The target was 2,3-bisphosphoglycerate-dependent phosphoglycerate mutase, a glycolytic enzyme. The site comprised a helix bearing leucines and glutamates, together with neighbouring loops.

Target sequence: MHTSIYMVRHGESPTNEGNHNERTRGLTEKGKRDALQVAETLKQEEIEVFVSSPYLRAILTIEDLAGASGQEVLLYEDLKERIFLNEDKRLPDEELIPLLELSFVDPDFALPGGESNADCQGRAIAVVKELLKNYKGRKIALGTHGAVMTLIMNHYDKKYDLDFLLNMSKPDVYRLDFNGEELVNVFRLWK

Starting minibinder, 64 residues: SSYAYYDFDYYYDDPKYAPGTEAGRLFRIIVALAFLVRSDLYTPAEKREIIAIIRKVVEKLAKV

Predicted structure:
């Protein structure tokens, strides 16, 4: 009856290591241990479909679970993190946080070369709708990032806003239950 | 930082936005104005005016 999407925010990823390629930035040792814990946490859910952002850190966070289930991870470009200034660069927190806050006040705000919260939400929701159509009644794991995950949930319930994003852990796991395209239950499964 | 779990805490180094460039000055103005929007010093109406100014600065930045 219900379709369930297990939203998984990627685990801890290295910072300040000179890696300037956002697509290939992996997980810290803690992030790798937490990815194993994600697999342990979700092993009894009998998840049937695995999808992810193409960014390595998101793939790695659900890869052990997918492997244990004998499933490959299907990649969706539109599940990648929100682009603030350009695709391959990130802003330091001192500059990012005020712009992130502004983005939740003005969903159309975007820097040249970047996207708005509205743009990011639109592309991510298109993926979710495709999954709900193609895998009706199935259990789906979806690996992604903090802003994208928050914006997906925000589409269905506005209480998932900036405060939710700022309090989300790395990794984090939420099960979303859908009746057709209607979100009917949300459960946090992490920690 | 109180947000230690974010992926975005290394230095951004794009020459277009370097100190002294026109794009760098406009970008930093946008960030400064965004700080005002988050402040508790302004009414909602005043914050909407600040956001309108931010959008105009973004338009100028897009032309640089």
């Amino acid at each position: 009856m219900h379709t369930s999407i297990y939203m998984v925010r990627h685990g801890e990823s290295p910072t300040n290591e000179g890696n300037h390629n956002e697509r290939t930035r992996g997980l810290t040792e803690k992030g790798k241990r937490d990815a194993l814990q994600v697999a342990e946490t979700l092993k009894q859910e009998e998840i049937e479909v695995f999808v992810s952002s193409p960014y390595l850190r998101a793939i790695l966070t659900i890869e052990d679970l997918a492997g244990a289930s004998g499933q490959e991870v299907l990649l969706y470009e539109d599940l990648k993190e929100r682009i603030f200034l350009n695709e391959d660069k990130r802003l330091p927190d001192e500059e990012l946080i005020p712009l992130l806050e502004l983005s939740f006040v003005d969903p159309d705000f975007a820097l040249p070369g970047g996207e708005s919260n509205a743009d990011c939400q639109g592309r991510a929701i298109a993926v979710v709708k495709e999954l709900l159509k193609n895998y009706k009644g199935r259990k789906i794991a979806l690996g992604t990032h903090g802003a994208v995950m928050t914006l997906i949930m925000n589409h269905y319930d506005k209480k998932y806003d900036l405060d939710f994003l700022l309090n989300m852990s790395k990794p984090d796991v939420y099960r979303l239950d859908f009746n057709g395209e209607e979100l009917v239950n949300v459960f946090r499964l992490w920690k | 930082s109180s947000y230690a779990y974010y992926d975005f805490d290394y230095y951004y180094d794009d020459p277009k936005y370097a100190p002294g460039t026109e794009a760098g000055r406009l970008f930093r103005i946008i960030v400064a104005l965004a700080f005002l929007v988050r402040s508790d010093l302004y009414t909602p109406a005043e914050k909407r005016e600040i956001i309108a100014i931010i959008r105009k600065v973004v338009e100028k930045l897009a032309k640089v």

All structures and binding outcomes here were computed predictions, and none was measured experimentally. Each design was compared with its parent, the best sequence up to that point. Mutations always refer to the binder.

## Design 1

p.Asp7Ile was paired with p.Ile51Arg. In helix 1, Asp7 had hydrogen-bonded to target His10 and Arg90 and formed a salt bridge with Lys170. In helix 3, Ile51 had rested against target Leu102 and Asp106.

The pair was predicted to impair binding. No reliable pose emerged, so the cause remained uncertain, though a charge beside target Leu102 may have been costly.

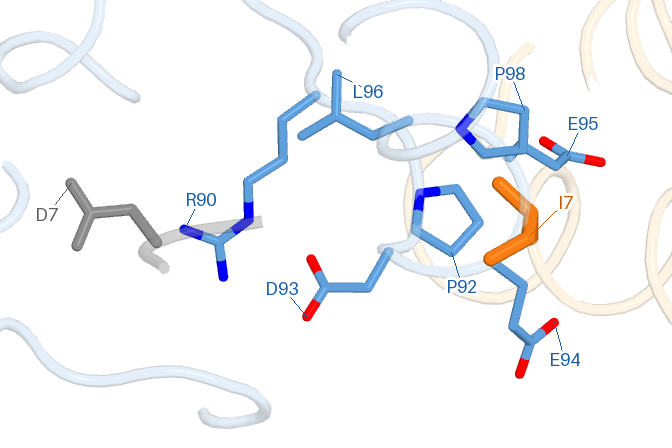
p.Asp7Ile overlaid on the parent's pose near target Arg90 and Pro92, with the old side chain gray, the new one orange and target residues blue. Only one of the repeated predictions is pictured each time, with dashes for its possible hydrogen bonds; only those that persist from model to model count as bonds in the text.

## Design 2

p.Asp7Asn neutralized the same aspartate, while p.Phe27Leu shrank a helix 2 residue that had touched target Leu91, Glu95, Leu99 and Leu111.

This design scored above the parent and replaced it. Asn7 only grazed target Arg9 and Lys170, Leu27 retained target Leu111, and binder Val31 gained target Pro98. Helix 2 may have settled more comfortably, but neither mutation was tested alone.

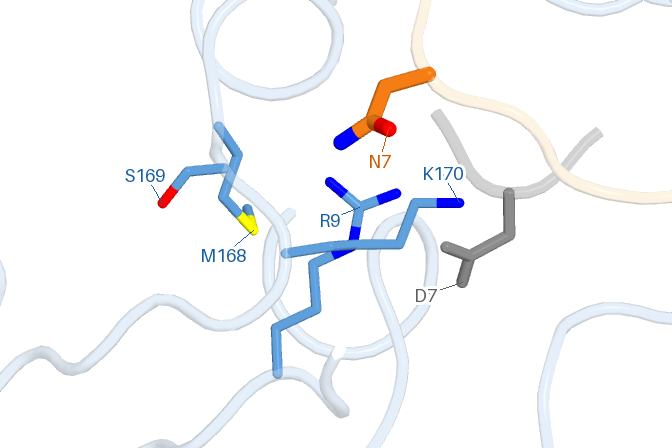
p.Asp7Asn near target Arg9 and Lys170.

## Design 3

p.Phe8Met came with p.Arg38Ala. Phe8, in helix 1, had lain against target Asp93, and Arg38, in helix 2, had made a salt bridge with target Glu101.

Together they were predicted to boost binding, and both were carried forward. Met8 had no stable partner, Ala38 still touched target Glu101, and binder Asp9 gained target Arg90. The salt bridge was apparently dispensable, although the contacts did not clearly explain the gain.

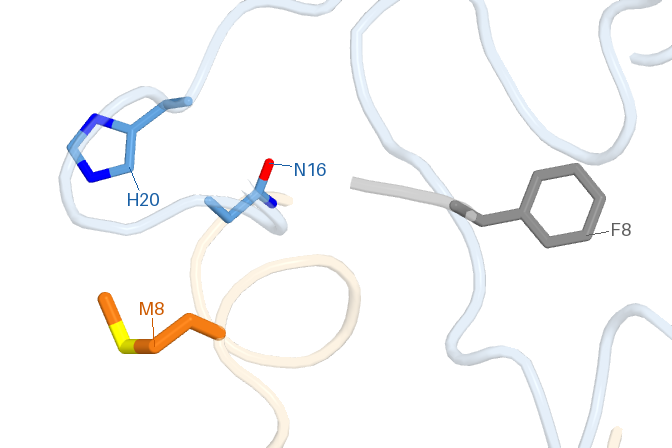
p.Phe8Met near target Asn16 and His20.

## Design 4

In helix 1, p.Met8Phe restored a ring at a position without steady contacts. p.Tyr10Phe removed the hydroxyl from a residue that had touched target Lys89, Leu91 and Pro92.

Predicted binding was essentially unchanged, and the parent stayed. The pose differed, and neither phenylalanine held a contact, suggesting that the packing of Tyr10 was not essential.

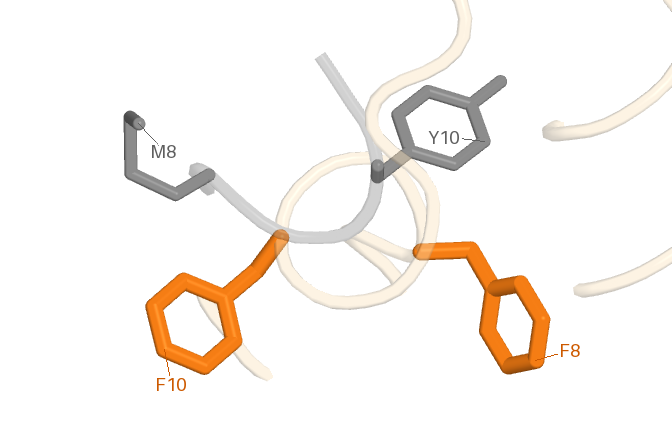
p.Tyr10Phe and p.Met8Phe, with no target residue close enough to draw.

## Design 5

p.Ser2Arg placed a long, positive side chain in the N-terminal loop, where Ser2 had made no lasting contact.

The design scored level with the parent and was not kept. Arg2 merely brushed target Leu166. Binder Tyr11 and Asp14 gained target Pro92 and Lys89, respectively, while binder Tyr10 lost target Leu91. These peripheral contacts seemed to matter little on balance.

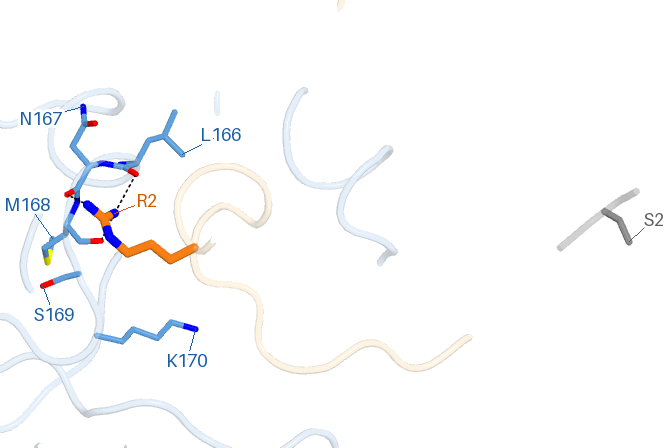
p.Ser2Arg near target Leu166 through Lys170.

## Design 6

p.Asp13Gly removed a helix 1 side chain that had met target His20, and p.Leu27Val shortened one that had met target Leu111.

The combination was expected to hurt binding. In a shifted pose, Gly13 skimmed target Asn86 and Lys89, and Val27 had no steady partner. Binder Tyr12 gained hydrogen bonds to target Asn86 and Glu95, but packing against target Arg90 and Leu91 was lost. Valine may have been too short, and both new residues generally favor helices less than those they replaced.

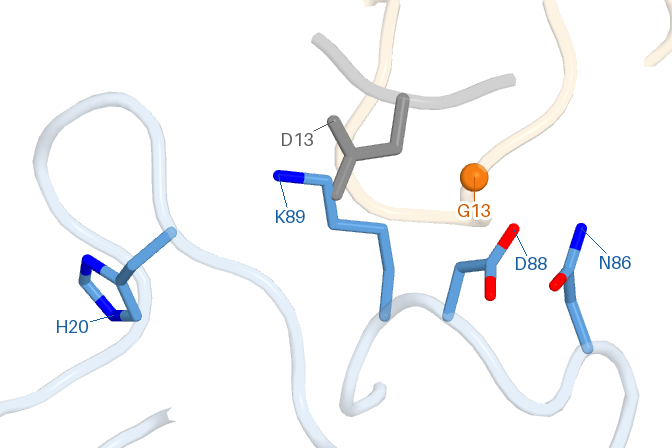
p.Asp13Gly near target His20, Asn86 and Lys89.

## Design 7

p.Asn7Ile changed a residue that by then had no stable contact. p.Ile30Thr changed a helix 2 residue nestled against target Phe109 and Leu111.

This design scored far below the parent. Ile7 remained unengaged, Thr30 kept only target Phe109, and binder Asp9 lost target Arg90. A smaller, polar residue probably covered the hydrophobic patch poorly, although a cost from Ile7 could not be excluded.

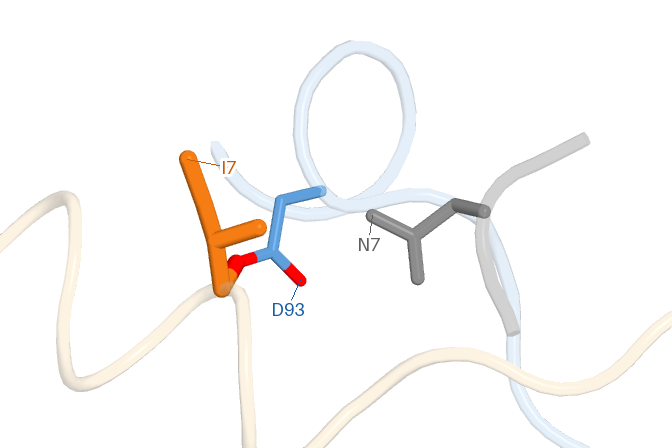
p.Asn7Ile near target Asp93.

## Design 8

p.Phe35Arg stood alone, replacing a helix 2 ring that had leaned on target Pro98.

The mutation was predicted to improve binding, and this design became the parent. Arg35 kept target Pro98 and added a hydrogen bond to the backbone of target Glu94. The pose shifted, separating binder Asp9 and Tyr10 from target Arg90 and Leu91, respectively. Arginine plausibly suited the spot because its aliphatic stem preserved packing while its positive tip reached an acidic stretch.

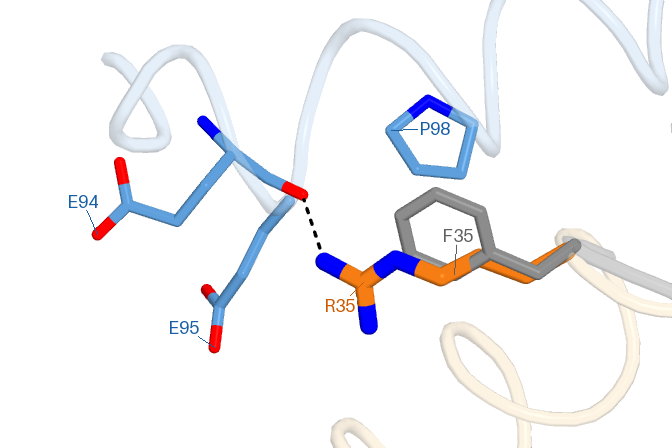
p.Phe35Arg beside target Glu94, Glu95 and Pro98.

## Design 9

p.Tyr12Leu was combined with p.Ala34Lys. Tyr12, in helix 1, had touched target Pro92 and hydrogen-bonded to Glu95. Ala34, in helix 2, had sat against target Pro98 and Leu102.

These mutations were predicted to diminish binding. The binder adopted a different pose in which neither new residue held a contact. Lysine may not have fitted the space that alanine occupied, but its effect was not isolated.

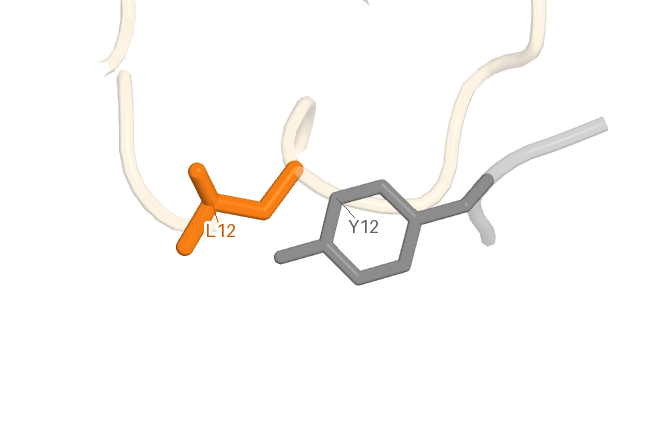
p.Tyr12Leu, with no target residue within drawing range.

## Design 10

p.Ala34Met alone put a longer, uncharged side chain at the position facing target Pro98 and Leu102.

It was expected to hurt binding severely. Met34 found no stable contact and the pose shifted, pulling binder Ile30 off target Phe109 and Leu111, and binder Val31 off target Pro98. Since methionine is hydrophobic, size was the likely problem: alanine appeared to let the helices approach closely.

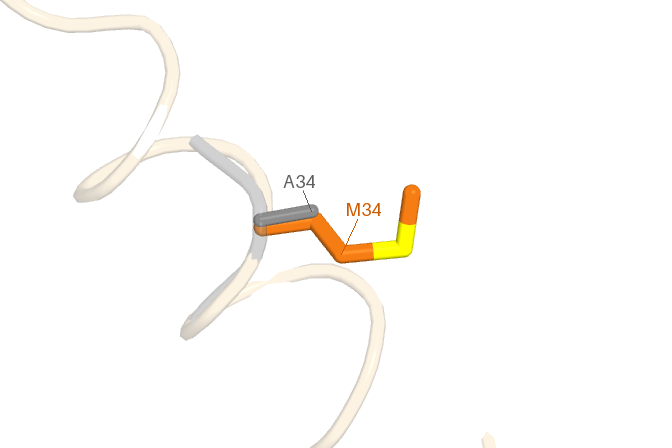
p.Ala34Met, with no target residue near enough to show.

## Design 11

p.Ala34Pro altered the same alanine, and p.Arg55Asn replaced the helix 3 residue that had formed a salt bridge with target Asp106.

The result scored far below the parent and gave no trustworthy pose. Proline could have distorted helix 2, and asparagine lacked the charge for the salt bridge, so either or both may have contributed.

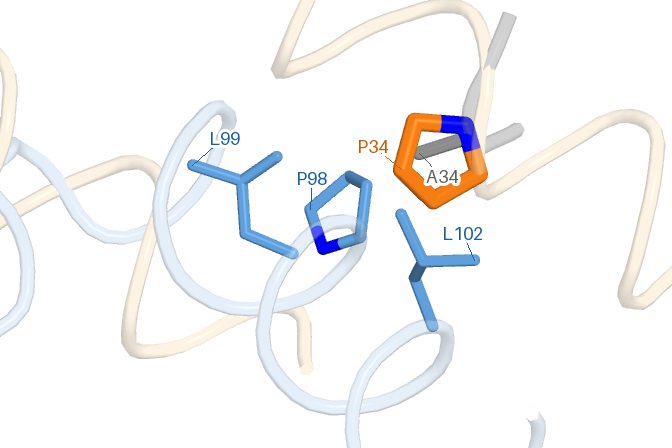
p.Ala34Pro overlaid on the parent's pose beside target Pro98, Leu99 and Leu102.

## Design 12

p.Val37Leu and p.Val58Ile each added one carbon. Val37, in helix 2, had lightly touched target Leu102 and Val105, and Val58, in helix 3, had rested on target Pro112.

The pair was predicted to impair binding greatly. Leu37 grazed target Leu102, and Ile58 reached target Phe109 as well as Pro112. However, the pose shifted, binder Ile30 and Ile54 lost target Phe109, and binder Ile51 lost target Leu102. Even modest extra bulk seemed to displace neighbouring contacts.

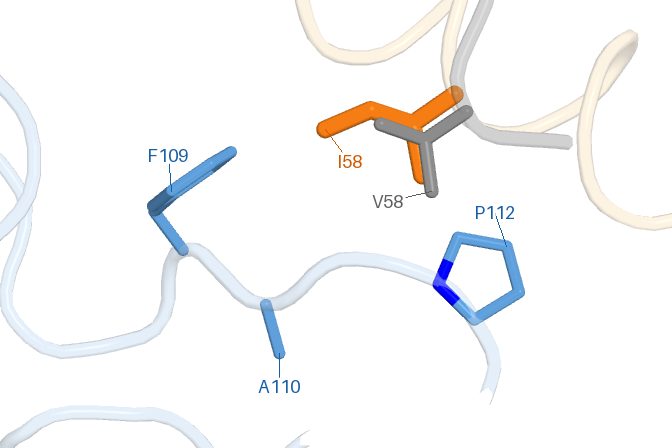
p.Val58Ile beside target Phe109, Ala110 and Pro112.

## Design 13

p.Ala38Ser added a hydroxyl at the contact with target Glu101, while p.Val58Phe put a ring at the contact with target Pro112.

This combination was predicted to diminish binding sharply. Without a dependable pose, the contacts offered no explanation. Crowding at binder position 58 would have been consistent with design 12, though both designs carried a second mutation.

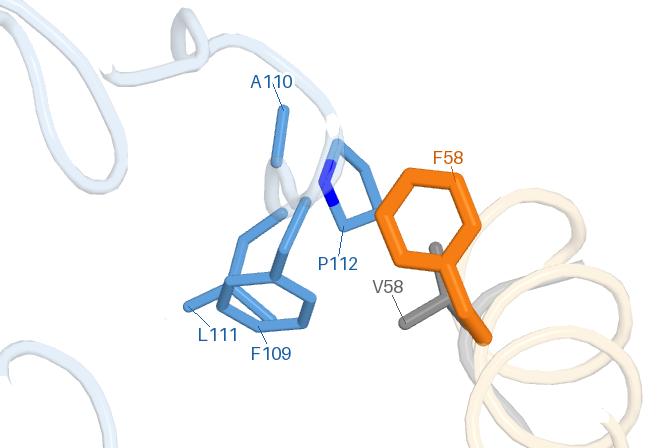
p.Val58Phe near target Phe109 through Pro112.

## Design 14

p.Arg35Trp replaced the arginine that had engaged target Glu94 and Pro98. p.Ala62Phe enlarged a helix 3 residue lying against target Pro112.

The design scored far below the parent. Trp35 preserved both the backbone hydrogen bond and the packing, and Phe62 touched target Leu111 and Pro112. In the shifted pose, though, binder Val31 lost target Pro98 and binder Val58 lost target Pro112. Added bulk, the lost charge or both may have been responsible.

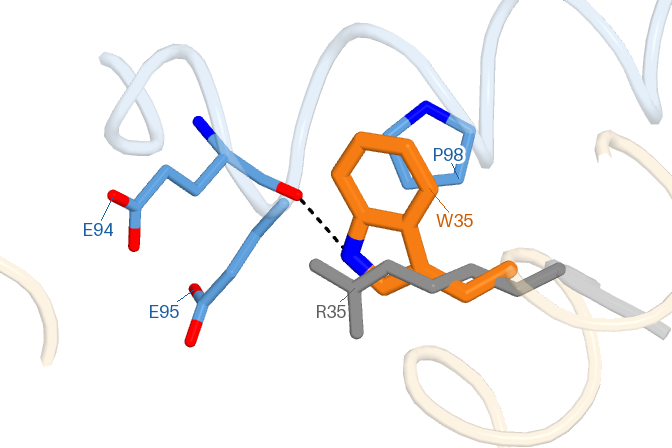
p.Arg35Trp beside target Glu94, Glu95 and Pro98.

## Design 15

p.Tyr12Gln replaced the ring that had contacted target Pro92 and Glu95, and p.Ala38Gly removed the methyl group facing target Glu101.

The pair was expected neither to help nor to hurt, so the parent stayed. The pose shifted, Gln12 had no steady partner, and Gly38 only skimmed target Glu101. Neither original side chain appeared indispensable.

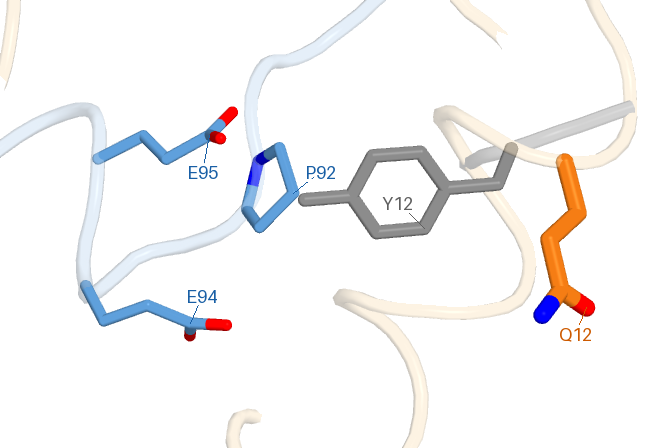
p.Tyr12Gln near target Pro92, Glu94 and Glu95.

## Overall result

Design 8 was the best of the series and scored far above the start, with a confidently modelled interface. It carried p.Asp7Asn, p.Phe8Met, p.Phe27Leu, p.Phe35Arg and p.Arg38Ala.

Final sequence: SSYAYYNMDYYYDDPKYAPGTEAGRLLRIIVALARLVASDLYTPAEKREIIAIIRKVVEKLAKV

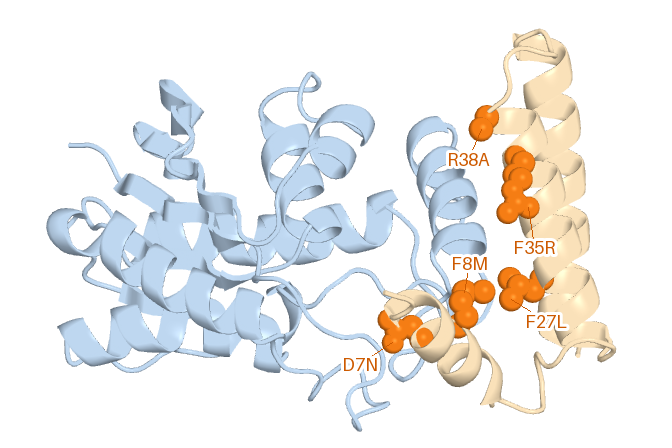
The final complex, with the target pale blue, the binder pale orange and side chains that differ from the start as orange spheres.

The predictions favored a closely fitted hydrophobic face on binder helices 2 and 3. Binder Leu27, Ile30 and Ile54 covered the patch at target Phe109 and Leu111, while binder Val31, Ala34 and Ile51 lined target Pro98, Leu99 and Leu102. Binder Val58, Leu61 and Ala62 surrounded target Pro112.

At the acidic edges, the preferred model placed binder Arg35 at the backbone of target Glu94, with salt bridges from binder Arg28 and Arg55 to target Glu95 and Asp106, respectively. Of these, only Arg35 was tested alone. A small residue sufficed at binder position 38, and helix 1 contacts appeared more changeable.

The clearest thing to avoid was bulk at binder position 34. Paired mutations also argued, less directly, against proline there, valine at 27, a polar residue at 30, charge at 51, and larger side chains at 37, 58 and 62.